The target is a resolvase/invertase-type recombinase catalytic domain-containing protein from Roseobacteraceae.

Target sequence: MIAALYLRSATQNDDAIAEQHRSCAAHAAGRGWTVGEVFTDNGYNGLRDDRPGLGALRECLREGRASVVIAEDGVRFFRDLDKLADFAASCEAQGAKLSCVQGIGSMKNLMQRLIKEDIAERQRRTAGRTLA

Starting binder sequence: MSELERLQREVEEAAARLEELAREGDRRGVRRALGSFSAAFFRYKNELERRGETAIDIQVFFRVYLAYKRVFG

Modelled complex:
């Protein structure tokens, strides 16, 4: 498998980028994946859609140059959960896996959020009636 | 098949059931399936952590997220 790495820091921070690079490359090596292209957005906020490294990554995936994308965690791609979900769906539609080095912690947090929202929704419905 | 592969399959199957129920508009079914998916993830997560792992492929969780939002907003 050919892995693309995506690295991002909200502020200009070469050390943060280098640390992410080492972490993502080590993950690829542990899986027996070849690191292909590395895309970087140093000094770019995760709420911006117009990041040049992200744009190049999207083109890389459209052209089939990688079959897995690696980042430290999901928020490297987007801090907005809906945008991250859309990105994950886009990667899957293009035949690429989305693998995160700290993915267990991130997905634990996502699941805790969904469960809390489900409990809150349930309590609102219990106070009144069954949903239509 | 290894235990880790079995646990991963259980996560994928629970997600698929949730997505199917969401396509049918079955809100109660999706709510129950969210619980089942969470339990499957917890078992898979614990085994990964026991092996010293932190990494996971994250796409299945966003399929579940989008399916949940389809029926609950």

All structures and binding outcomes here are computed predictions, and none has been measured experimentally.

The first mutant is I56L+V60P+F62A+Y65A, and its predicted binding falls sharply. In the starting binder, Phe62 on helix 3 lies against the target's Leu81, Leu84, Ala85, Ala88, Met107 and Leu110, while Tyr65 covers Leu81, Ala85 and Leu114 and hydrogen-bonds to Asp82. The alanines keep little beyond contact with Ala85. The binder's Leu56 retains its loop contacts, and position 60 stays off the target. Stripping two rings from a hydrophobic surface is the likeliest cause, though the edits are not separated.

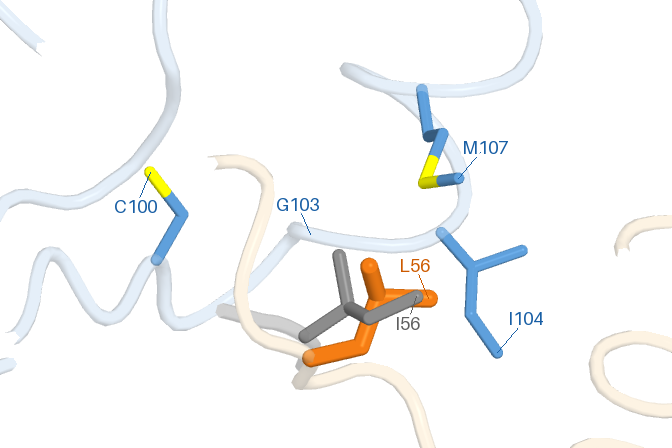
I56L beside target Cys100, Gly103, Ile104 and Met107, with the old side chain gray, the new one orange and target residues blue. Only one of the repeated predictions is pictured each time, with dashes for its possible hydrogen bonds; the text counts only contacts that most of the models share.

Scoring Q59R suggests much poorer binding, and no reliable pose emerges. The binder's Gln59, early in helix 3, hydrogen-bonds to the backbone of target Ala88, Ala96 and Leu98. Arginine is probably too long for this niche, and it would bring a positive charge near target Lys97.

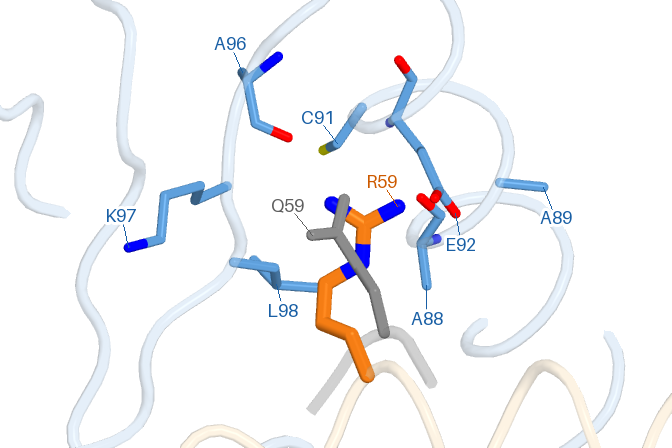
Q59R laid onto the earlier pose, near target Ala88, Ala96, Lys97 and Leu98.

R27T+F61A+F62I+R63N likely makes the binder far looser than the current lead, still the starting design. The edits remove the Phe61 ring from target Met107 and Met111, shrink the side chain at 62 and give up Arg63's salt bridge with target Glu92. The binder's Arg27 has no steady contact to lose. With the complex too uncertain to inspect, the blame cannot be divided.

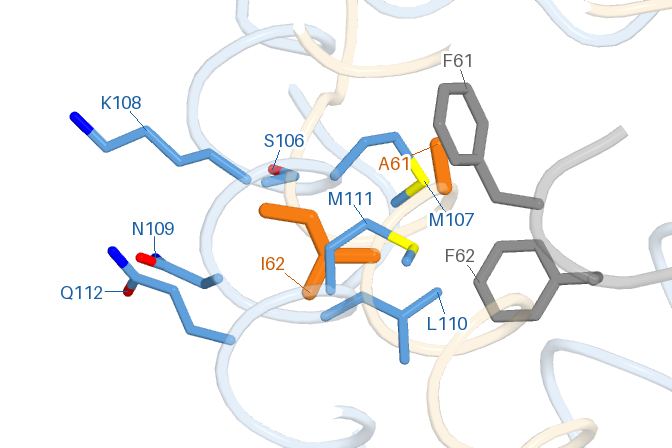
F62I and F61A laid onto the earlier pose, near target Met107, Leu110 and Met111.

With R31H+S36E+S38A+V60P, predicted binding improves, and this mutant becomes the current lead. On binder helix 2, Arg31 forms a salt bridge with target Asp118 but sits close to the like charge of Arg122. His31 hydrogen-bonds to Asp118 and rests against Arg122, presumably with less repulsion. Ala38 settles onto target Met111 and Ile115, which serine only grazes, while Glu36 and Pro60 make no steady contact. The edits at 31 and 38 both make chemical sense, but neither is tested alone.

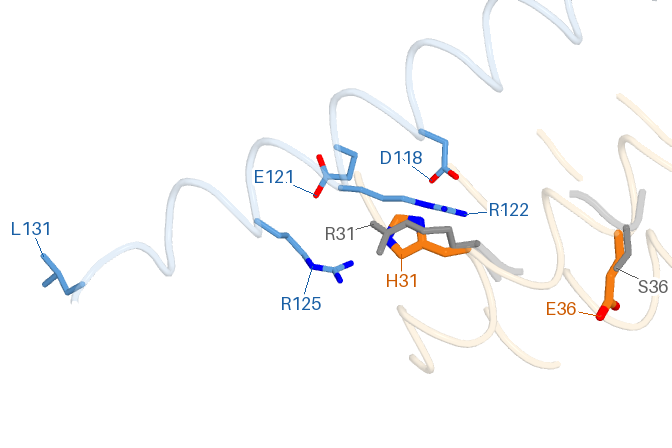
R31H and S36E, with target Asp118, Glu121, Arg122 and Arg125.

Scoring A38L+T54K+F62R+F72L points to much weaker binding, with no trustworthy placement of the binder. Arginine at 62 would put a charge into the hydrophobic patch around target Leu84 and Ala85. Leu38 may also crowd target Met111, Lys54 cannot reproduce threonine's short hydrogen bond to the target's Val101 backbone, and Leu72 takes a ring away from target Glu121. Any of these could contribute.

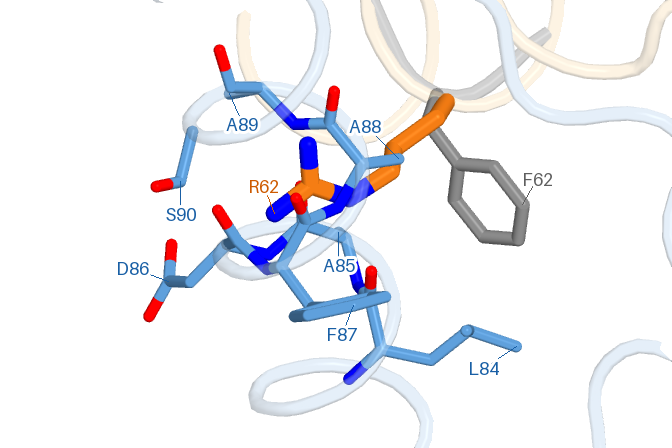
F62R laid onto the earlier pose, near target Leu84, Ala85 and Ala88.

F42Y likely leaves the binder neither tighter nor looser, and it is not kept. Phe42 on helix 2 rests on target Met111, whereas tyrosine only brushes Lys108 and Gln112. The binder's Ala38 loses its packing, but Ile56 and Ile58 gain backbone hydrogen bonds to the target, so the changes may cancel.

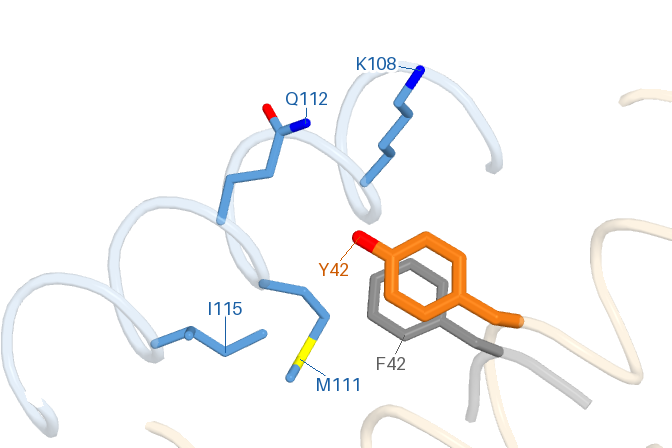
F42Y near target Lys108, Met111, Gln112 and Ile115.

For I56V, predicted binding worsens greatly, and the docking becomes uncertain. Ile56, in the loop between binder helices 2 and 3, lies against target Gly103, Ile104 and Met107. Valine is just one methylene smaller, which suggests that the loop depends on a close fit here, although the contacts alone do not explain so large a loss.

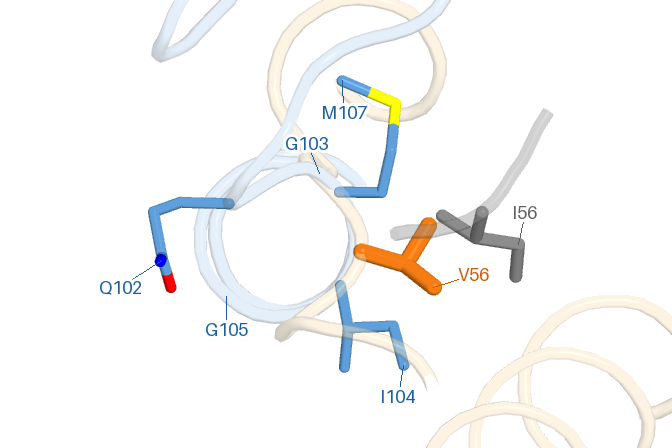
I56V laid onto the earlier pose, near target Gly103, Ile104 and Met107.

Scoring K45M suggests better binding, and the edit joins the current lead. Lys45 on helix 2 touches only target Ile104, while methionine also reaches Met107 and Lys108. The binder's Asn46 now hydrogen-bonds to Lys108, and its Glu49 forms a salt bridge with it. Removing a positive charge probably lets the target's lysine approach these partners, with the extra packing a possible bonus.

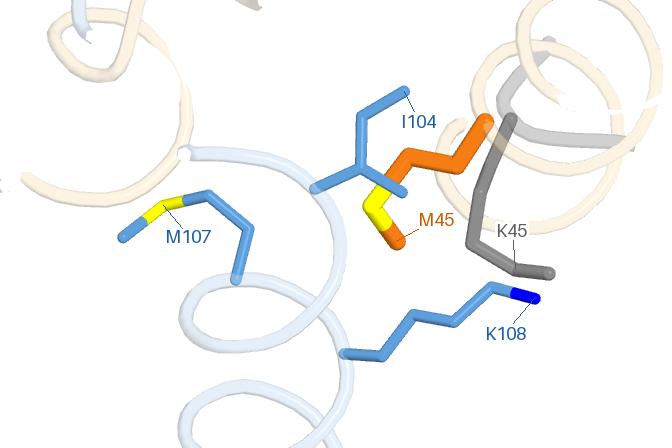
K45M against target Ile104, Met107 and Lys108.

Y68R is expected to bind about as tightly as the current lead and is set aside. On helix 3, both side chains lie against target Leu114 and Asp118, and a salt bridge to Asp118 replaces tyrosine's hydrogen bond. The binder's Lys69 switches from target Glu117 to Asp82. One polar pairing seems as good as another here.

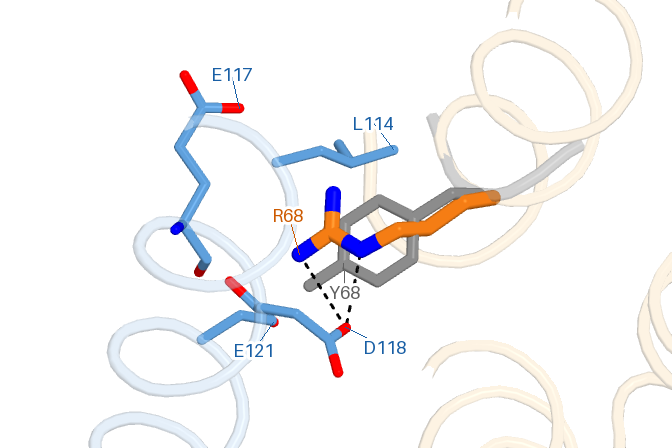
Y68R beside target Leu114, Glu117, Asp118 and Glu121.

The mutant R28V+L34W+F42M+I56V shows a steep drop in predicted binding. The binder's Leu34 nestles against target Met111, Leu114 and Asp118, but tryptophan finds no steady contact, and neighboring Phe37 and Ala38 come away from Met111. Val56 loses the backbone hydrogen bond to target Cys100. Met42 keeps the contacts of phenylalanine, and position 28 has none either way. I56V is already costly alone, so the bulky tryptophan's share is unclear.

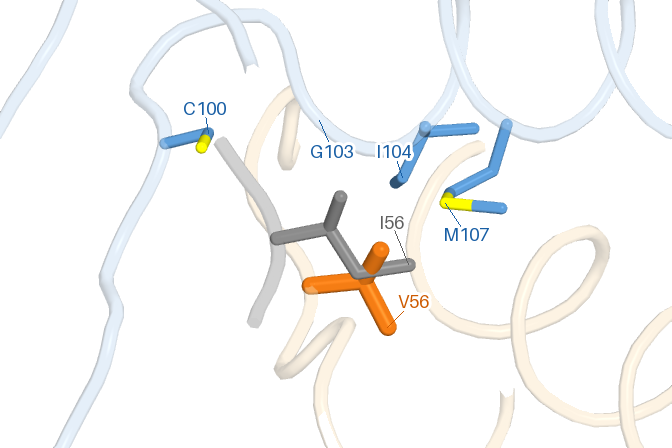
I56V beside target Cys100, Gly103, Ile104 and Met107.

Scoring M45A+N46R+A55P+Q59N indicates far poorer binding. The binder's Ala55 shares a backbone hydrogen bond with target Val101, and proline, which has no amide hydrogen, loses it. Adjacent Thr54 gives up its bonds to target Val101 and Gly103. Arg46 drops the bond to target Lys108, Ala45 no longer reaches Met107, and Asn59 misses the Ala88 backbone. Disruption of the loop is a plausible main cause among several.

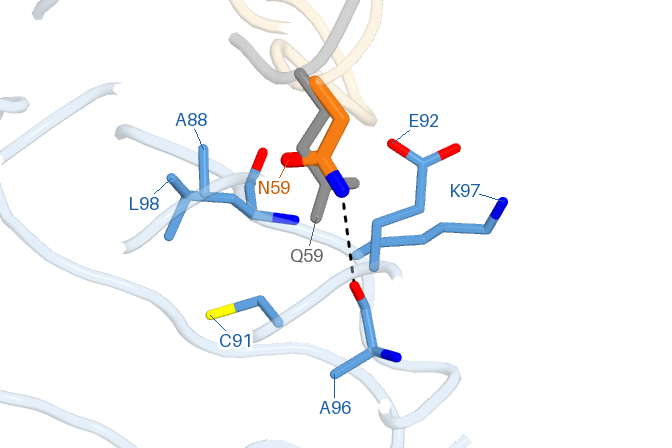
Q59N near target Ala88, Glu92, Ala96 and Leu98.

F42Y, now alongside Met45, likely makes the binder no tighter and no looser. Tyrosine keeps phenylalanine's packing on target Lys108 and Met111 and adds a hydrogen bond to the Lys108 backbone. That bond may only repay the cost of taking the hydroxyl out of water, and Phe42 stays.

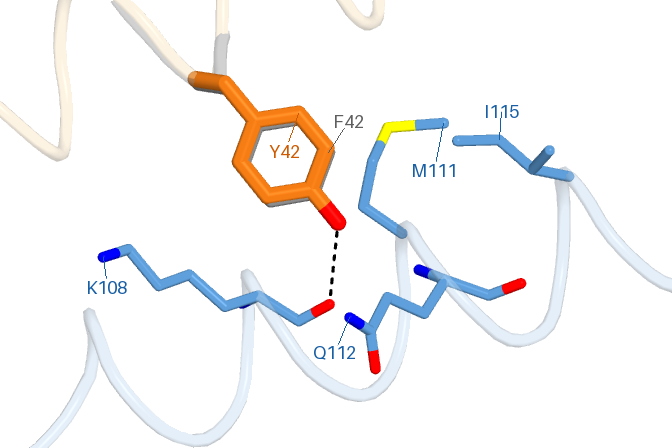
F42Y with target Lys108, Met111, Gln112 and Ile115.

With F62G, predicted binding worsens. Glycine barely reaches target Ala85 and abandons Leu81, Leu84, Ala88 and Met107. The binder's Ile58 and Phe61 pick up Leu84 and Leu81, perhaps cushioning the loss, but Ile58 and Gln59 lose their hydrogen bonds to the target's Leu98 backbone. This single edit shows that Phe62 matters, probably by filling the patch, although glycine may also weaken the helix.

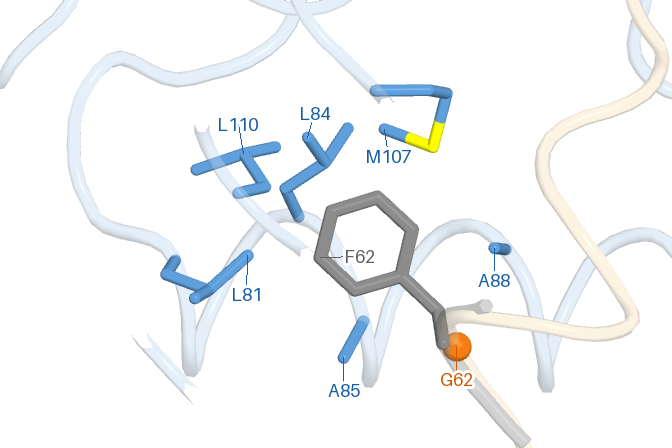
F62G facing target Leu81, Leu84, Ala85, Ala88 and Met107.

Scoring H31R+T54F+A55P+V64L suggests much weaker binding. The binder's Thr54, Ala55 and Ile56 all hydrogen-bond to the target backbone between Cys100 and Ile104, and those bonds vanish, leaving Phe54 leaning on Ile104 and Pro55 on Gly103. Arg31 regains the salt bridge with target Asp118 but faces both Arg122 and Arg125, and Leu64 makes no steady contact. The detached loop seems the most serious change.

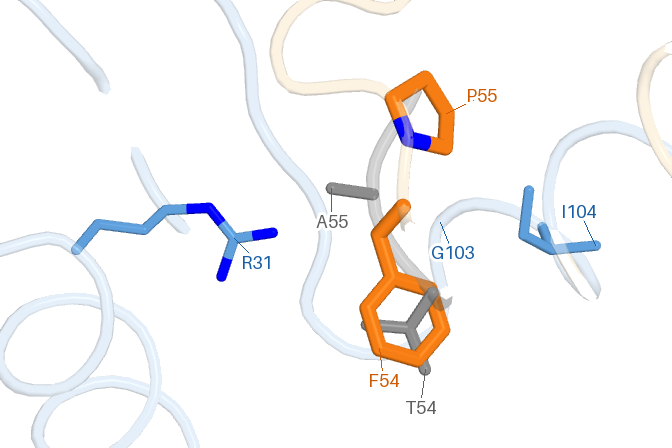
T54F and A55P, with the old binder laid onto the new pose, near the target's Arg31, Gly103 and Ile104.

L34R+F42V+A55V+F61L likely yields a far looser binder, for which no dependable pose is found. In the current lead, Leu34, Phe42 and Phe61 all touch target Met111, and Phe61 also spans Met107, Leu110 and Leu114. A new charge and two smaller side chains would plausibly undermine this hydrophobic cluster. The effect of branching at loop position 55 cannot be separated out.

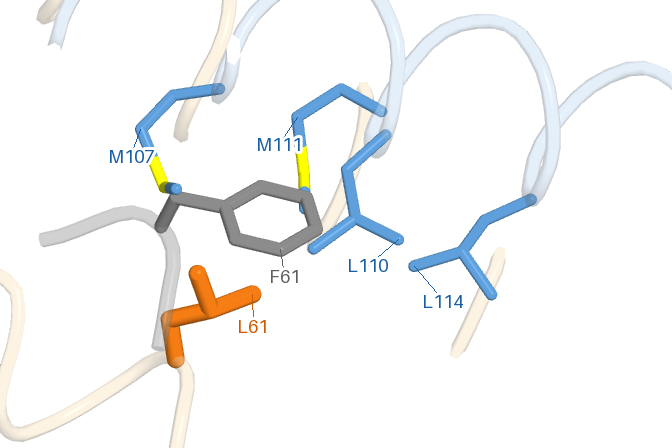
F61L near target Met107, Leu110, Met111 and Leu114.

For G35A+F42Y+M45A+Q59T, predicted binding holds, and the current lead stays. The binder's Ala35 makes no steady contact, and Tyr42 again bonds to the target's Lys108 backbone. Ala45 only skims target Ile104 and Lys108, which hints that losing lysine's charge matters more than gaining methionine's bulk. Thr59 keeps the hydrogen bond to the target's Leu98 backbone and touches Glu92, so a smaller polar residue can serve, at least in this combination.

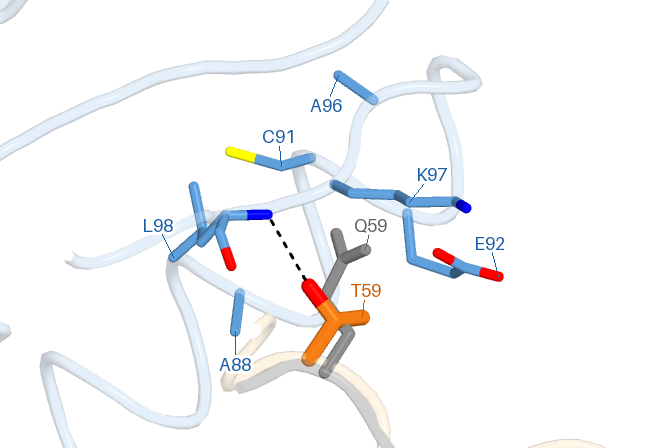
Q59T near target Ala88, Glu92, Ala96 and Leu98.

Scoring R28T+H31D+V64A+F72L suggests essentially unchanged binding, and these edits are not retained. The binder's Asp31 trades histidine's hydrogen bond to target Asp118 for a like-charge encounter, but gains a salt bridge with Arg125, a plausible offset. Leu72 rests on target Glu121 as phenylalanine does, and neither Thr28 nor Ala64 has a steady contact.

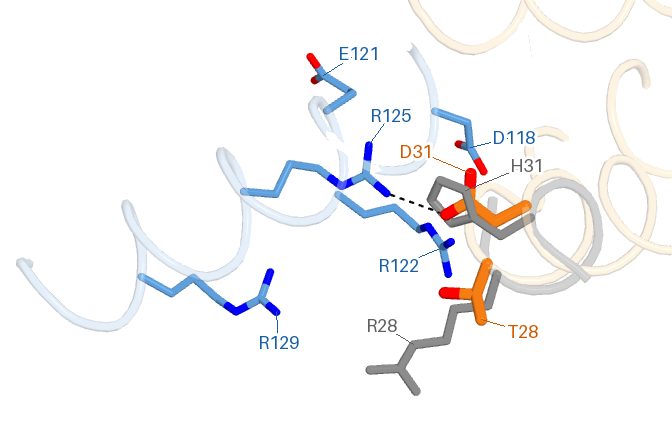
H31D and R28T near target Asp118, Arg122, Arg125 and Arg129.

H31R+E36S+A38S+M45K likely makes the binder much looser than the current lead. It restores the starting sequence except for Pro60. Arg31 again sits near target Arg122, Ser38 loses Ile115, and with Lys45 back, the binder's Asn46 and Glu49 let go of target Lys108. The proline alone evidently cannot account for the accumulated gain.

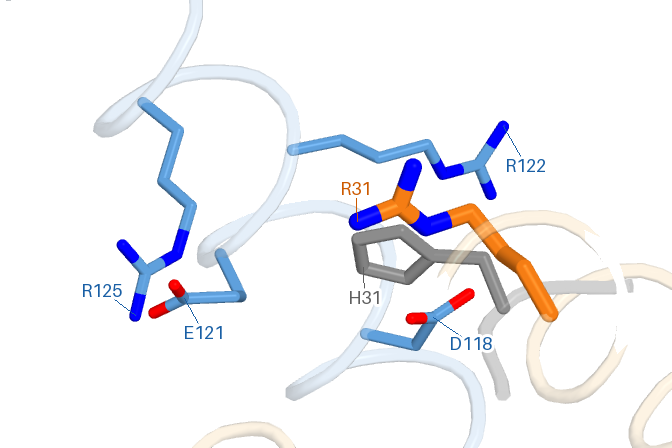
H31R near target Asp118, Glu121, Arg122 and Arg125.

With R28W, predicted binding stays level, and the edit is not kept. Arg28 on helix 2 has no steady contact, whereas tryptophan lies against target Arg122 and Arg125. Aromatic rings often pair well with arginine, but this contact at the rim may be too exposed to add much.

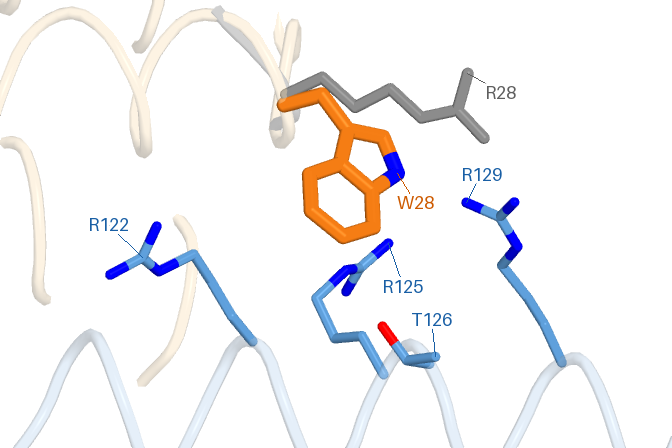
R28W near target Arg122, Arg125, Thr126 and Arg129.

The best design overall carries R31H+S36E+S38A+K45M+V60P. It has a confidently modelled interface and is predicted to bind far better than the starting binder.

Final sequence: MSELERLQREVEEAAARLEELAREGDRRGVHRALGEFAAAFFRYMNELERRGETAIDIQPFFRVYLAYKRVFG

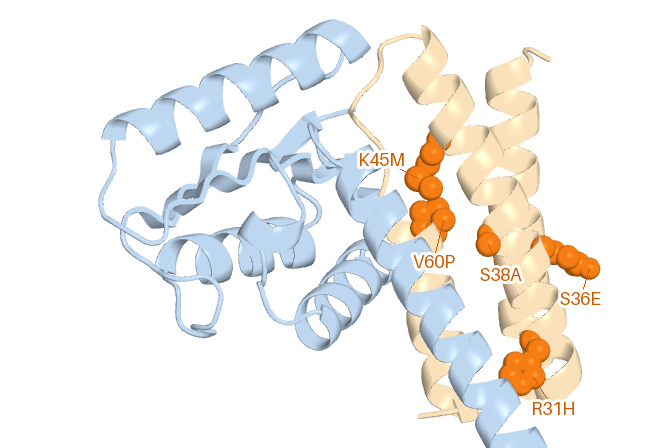
The final complex, with the target pale blue, the binder pale orange and side chains that differ from the start as orange spheres.

The predictions favor a binder that covers the target's hydrophobic surface and pairs with the backbone beside it. Binder Phe62 fills the patch around target Leu81, Leu84 and Ala85, with Tyr65 alongside, while Leu34, Ala38, Phe41, Phe61 and a phenylalanine or tyrosine at 42 surround target Met111. Binder residues 54 to 59 follow the target backbone from Ala96 to Ile104. Here the preferred choices are Thr54, Ala55, isoleucine rather than valine at 56, and a modest polar side chain at 59, such as glutamine or perhaps threonine.

Around this core, the predictions favor an uncharged residue at binder position 45, leaving target Lys108 to Asn46 and Glu49. Histidine, or possibly aspartate, appears to suit position 31 near the target's arginines, and positions 28, 68 and 72 tolerate some variation. The clearest things to avoid are lysine at 45, valine at 56, arginine at 59 and loss of the side chain at 62. Proline at 55, arginine at 31 and charges within the hydrophobic core also look unfavorable, though that evidence comes only from combined edits.